Scientist: The target is the bacterial ribosome-associated translation inhibitor RaiA: MRLISFQGTNMDLTDAIRAYVNEKLEAIDKLTQDFGTAAELRIEVGKTTNHHAKGPHFRAEMQLSVPGEVLRAVEEAEDLYESIDKVKDQLRRQLKNYKERLIERSQHVVRPDKE

The starting minibinder is: SAELFRRALGWMERSAEGVGAPEAEDARLQAEFRQLMEEVTQAVEREGSPALPELAIQLIMAQMIHLEKRRALAQ

All structures and binding changes discussed here are computed predictions, not measurements.

How does the first candidate, T41G+E54K+I57T, fare?

Colleague: It is less likely to bind, by the model, so the start remains our reference. There, binder Glu54 forms a salt bridge with target Arg105, Ile57 rests against target Pro67, and Thr41 grazes the surface. The candidate cannot be placed reliably, and no single substitution can be blamed.

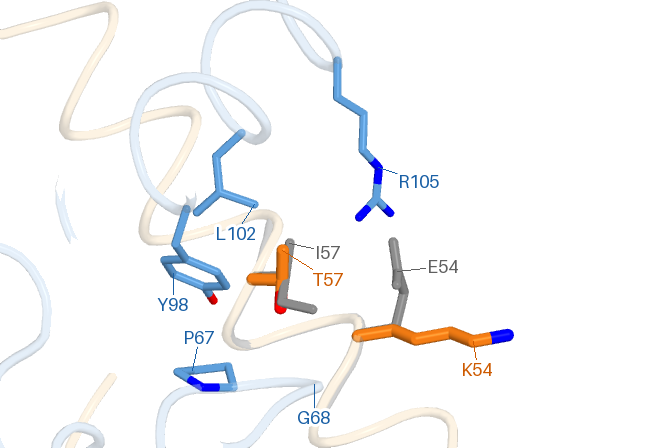
I57T and E54K laid onto the reference pose near target Pro67 and Arg105, with old side chains gray, new ones orange and target residues blue. The close-ups each come from a single predicted structure, whose polar contacts are dashed; the discussion ignores those that don't recur across predictions.

Scientist: What about I57A+L67F, both in helix 3?

Colleague: The pair is expected to hurt, and again the pose is uncertain. Binder Leu67 only brushes target Asp34 in the reference. Both candidates so far shrink Ile57, which hints that its nonpolar bulk matters.

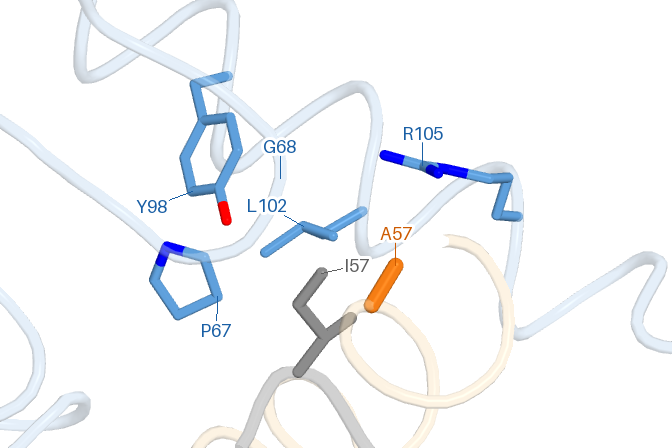
I57A near target Pro67, Tyr98 and Leu102.

Scientist: And two charge reversals, E45R+E68R?

Colleague: They are predicted to boost binding, and this becomes the reference. In helix 2, Glu45 pairs with target Arg2 but sits near negative Glu40. Arg45 instead pairs with Glu40 and hydrogen bonds to the backbone of target Thr37, despite Arg2 nearby. In helix 3, Arg68 reaches target Ile103, whereas Glu68 has no lasting contact. Either substitution could contribute.

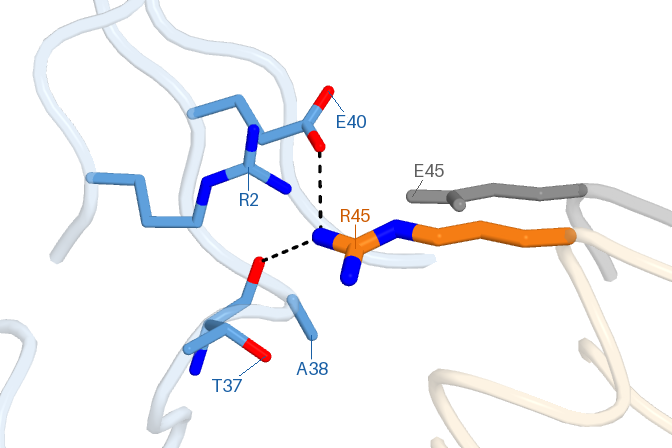
E45R with target Arg2, Thr37 and Glu40.

Scientist: What does T41M+P53F+I60L do?

Colleague: It is predicted to diminish binding. Met41 keeps the contact with target Ala38, Phe53 loses a faint one with Pro67, and Leu60 adds target Tyr98 and Leu102. However, hydrogen bonds to target Thr37 shift or vanish, which may outweigh the extra packing.

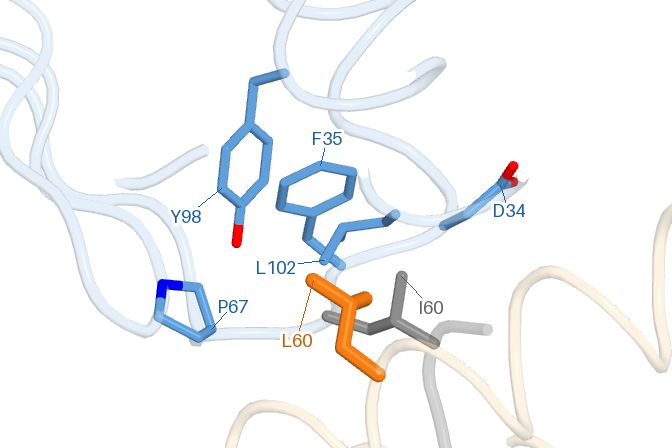
I60L among target Phe35, Pro67, Tyr98 and Leu102.

Scientist: How about M37L alone, in helix 2?

Colleague: It is inferior by the score. Leucine sits more snugly against target Phe35 and Ala38, but binder Phe33 loses target Asp34, and binder Met64 loses target Leu102. A closer local fit may disturb the neighbors.

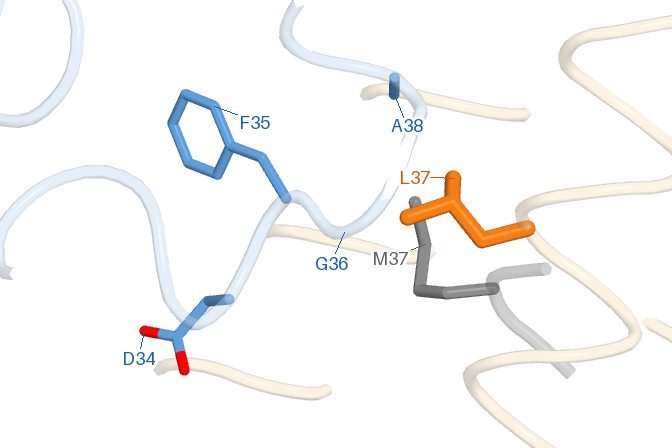
M37L beside target Phe35 and Ala38.

Scientist: And R45M+I60Y?

Colleague: That candidate is far less likely to bind, by the model, and has no dependable pose. Methionine cannot keep the salt bridge to target Glu40, and tyrosine may be too bulky for Ile60's place against target Phe35 and Pro67.

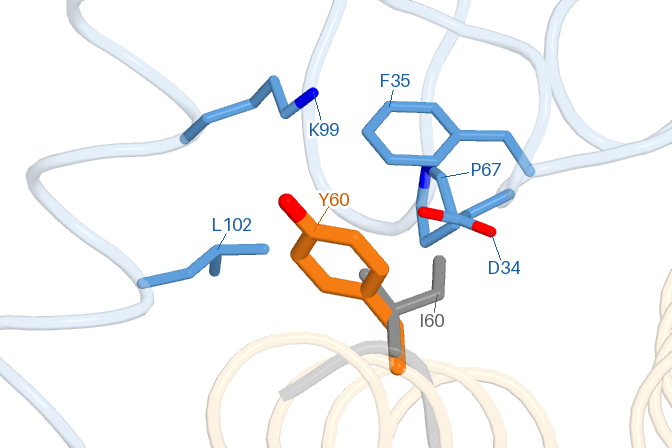
I60Y laid onto the reference pose near target Phe35 and Pro67.

Scientist: What happens with M61T, in helix 3?

Colleague: It is predicted to boost binding greatly and joins the reference. Met61 lies against target Leu102, Arg105 and Ser106, while Thr61 only skims that helix. The contacts don't explain the gain, though a shorter side chain might let the helices settle together.

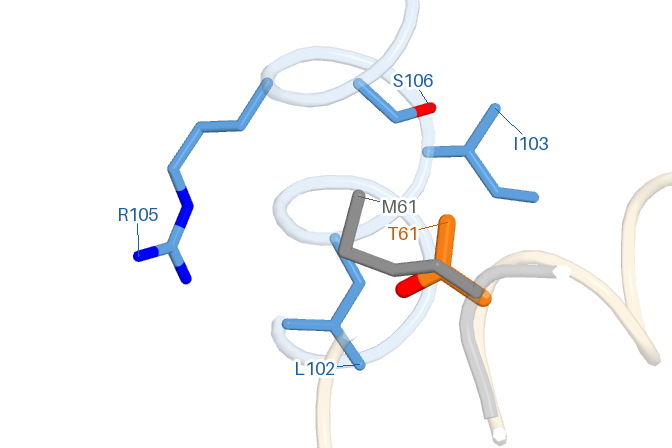
M61T facing target Leu102, Ile103, Arg105 and Ser106.

Scientist: And R34P, in helix 2?

Colleague: It is expected to hurt badly. Neither residue keeps a contact with the target, but proline probably distorts the helix. Binder Gln63 also loses its hydrogen bond to target Asp34.

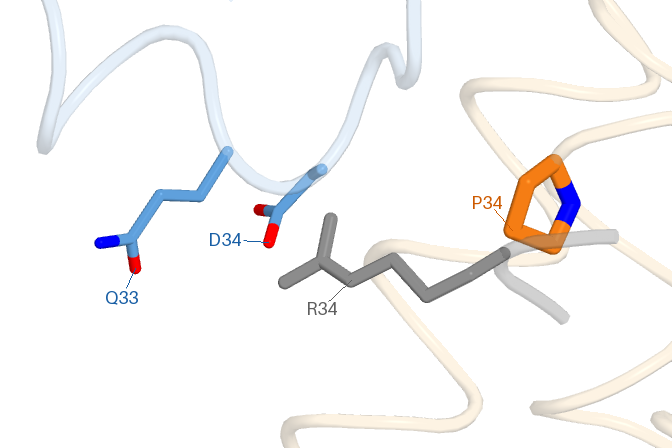
R34P near target Gln33 and Asp34.

Scientist: What about R34Y at the same position?

Colleague: The model predicts it to be harmful. Tyrosine gains a hydrogen bond to target Asp34, while binder Arg68 leaves target Ile103. The new bond apparently doesn't repay the costs elsewhere.

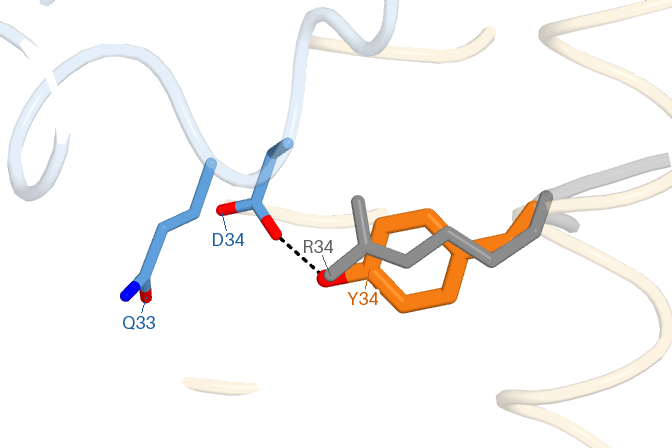
R34Y near target Gln33 and Asp34.

Scientist: How does A56I+T61N compare?

Colleague: By the score, it is far inferior. Ile56 stays on target Pro67, and Asn61 contacts target Leu102 and Ser106, hydrogen bonding to the former's backbone. Yet binder Met64 and Arg68 both lose target Ile103, suggesting that covering this nonpolar residue matters more.

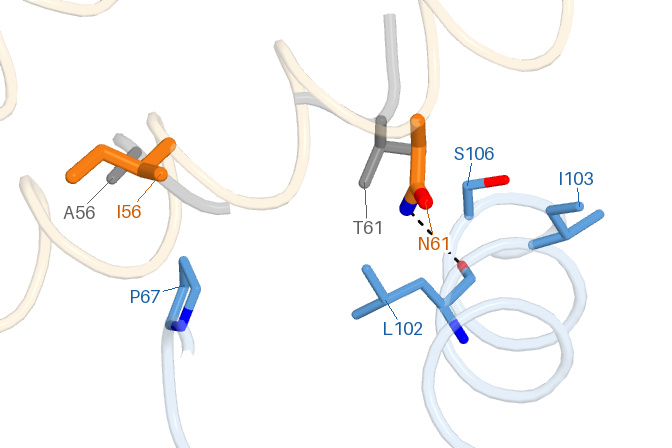
T61N and A56I with target Pro67, Leu102, Ile103 and Ser106.

Scientist: And P53L+A56Q+L67K, along helix 3?

Colleague: Together they are expected to help, and all enter the reference. Leu53 covers target Pro67 and Gly68, a loop that Pro53 hardly reaches, and Gln56 keeps the Pro67 contact. Lys67 turns a glancing contact with target Asp34 into a salt bridge. Binder Ile65 also replaces Arg68 on target Ile103. The credit can't be divided among the substitutions.

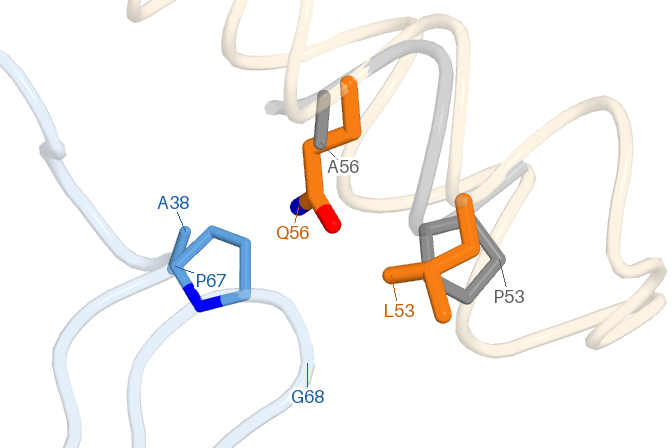
P53L and A56Q beside target Pro67 and Gly68.

Scientist: What does L9Y+F33Y do?

Colleague: It is predicted to be harmless but no improvement, so the reference stays. Position 9, in helix 1, has no stable target contact either way. In helix 2, Tyr33 lies against target Asp34 as phenylalanine does, adding a hydrogen bond to its backbone without evident benefit.

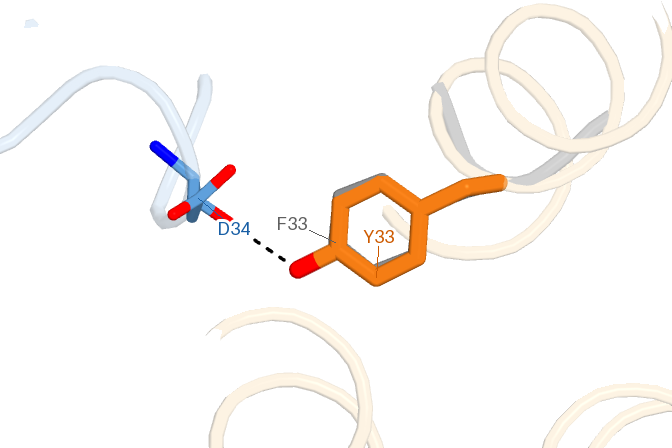
F33Y next to target Asp34.

Scientist: And A16E+M37L?

Colleague: Predicted binding is about unchanged, and neither is kept. Position 16, in helix 1, stays off the target, and Leu37 meets target Phe35 as methionine does. M37L is unfavorable in the earlier reference, so its effect seems to depend on the surrounding sequence.

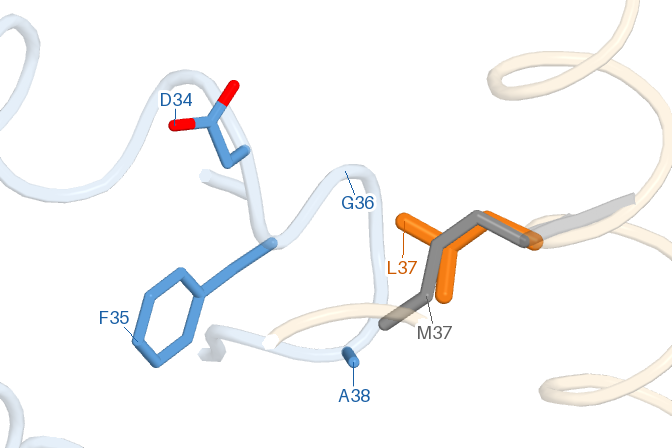
M37L near target Asp34, Phe35 and Ala38.

Scientist: What about F33Y+M64I?

Colleague: It is level by the score, so the reference holds. Tyr33 again bonds to the backbone of target Asp34. Ile64 keeps target Lys99 and Ile103 but misses Leu102, while binder Arg68 takes over from Ile65 on Ile103, perhaps compensating.

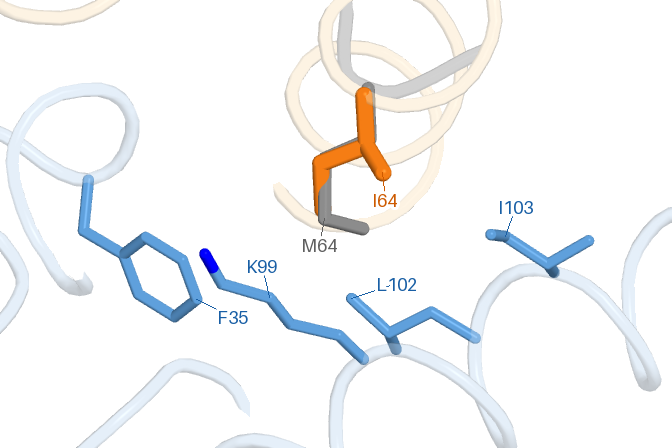
M64I among target Lys99, Leu102 and Ile103.

Scientist: How does I65W+R68E fare?

Colleague: It is predicted to diminish binding. Trp65 makes only slight contact with target Ile103, where isoleucine fits closely. Glu68 gives up the salt bridge that Arg68 makes with target Glu100 in this reference. Either loss could matter, even though binder Glu54 regains target Arg105.

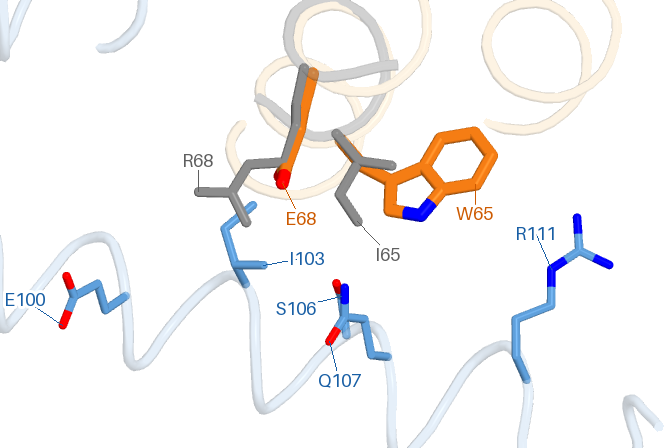
I65W and R68E facing target Glu100, Ile103 and Ser106.

Scientist: And M37E+Q42R+R45V, in helix 2?

Colleague: The model finds it about as likely to bind, and it isn't carried forward. Glu37 stays on target Phe35 and adds hydrogen bonds to target Thr37 and Ala38. Arg42 loses a faint Thr37 contact, and Val45 drops all of Arg45's interactions. The gains and losses may cancel.

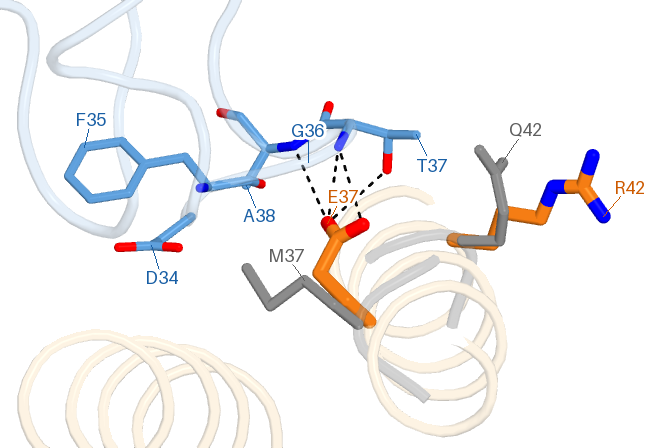
M37E and Q42R near target Phe35, Thr37 and Ala38.

Scientist: Which design ranks best overall?

Colleague: The one carrying E45R+P53L+A56Q+M61T+L67K+R68E. It has a confidently modelled interface and is predicted to be far more likely to bind than the start: SAELFRRALGWMERSAEGVGAPEAEDARLQAEFRQLMEEVTQAVRREGSPALLELQIQLITAQMIHKRKRRALAQ

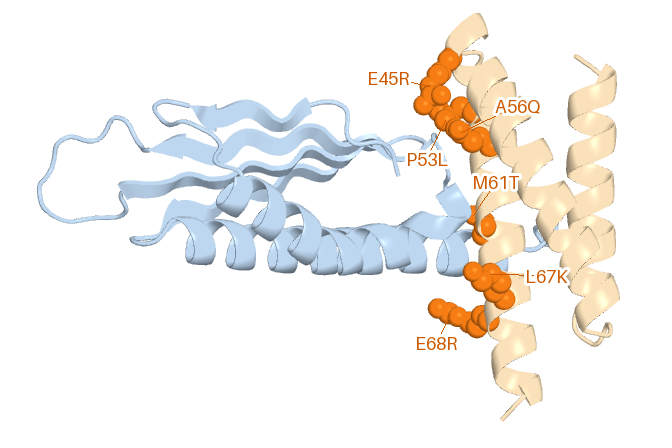
The final complex, with the target pale blue, the binder pale orange and side chains that differ from the start as orange spheres.

Scientist: So what does RaiA want from a binder?

Colleague: The predictions favor a nonpolar center: binder Leu53 and Ile57 on target Pro67, Met37 and Ile60 on target Phe35, and Met64 and Ile65 on target Ile103. Compact threonine at binder position 61 is the clearest single gain.

Around that center, they favor positive side chains at binder positions 45, 67 and 68, facing target Glu40, Asp34 and Glu100 respectively, although none is tested alone. Binder Glu38 and Gln63 add hydrogen bonds to target Thr37 and Asp34.

They disfavor proline or tyrosine at binder position 34 and, less certainly, a smaller residue at 57, asparagine at 61, or large aromatics at 60 and 65. An added hydrogen bond is not enough to improve predicted binding, especially when packing is lost elsewhere.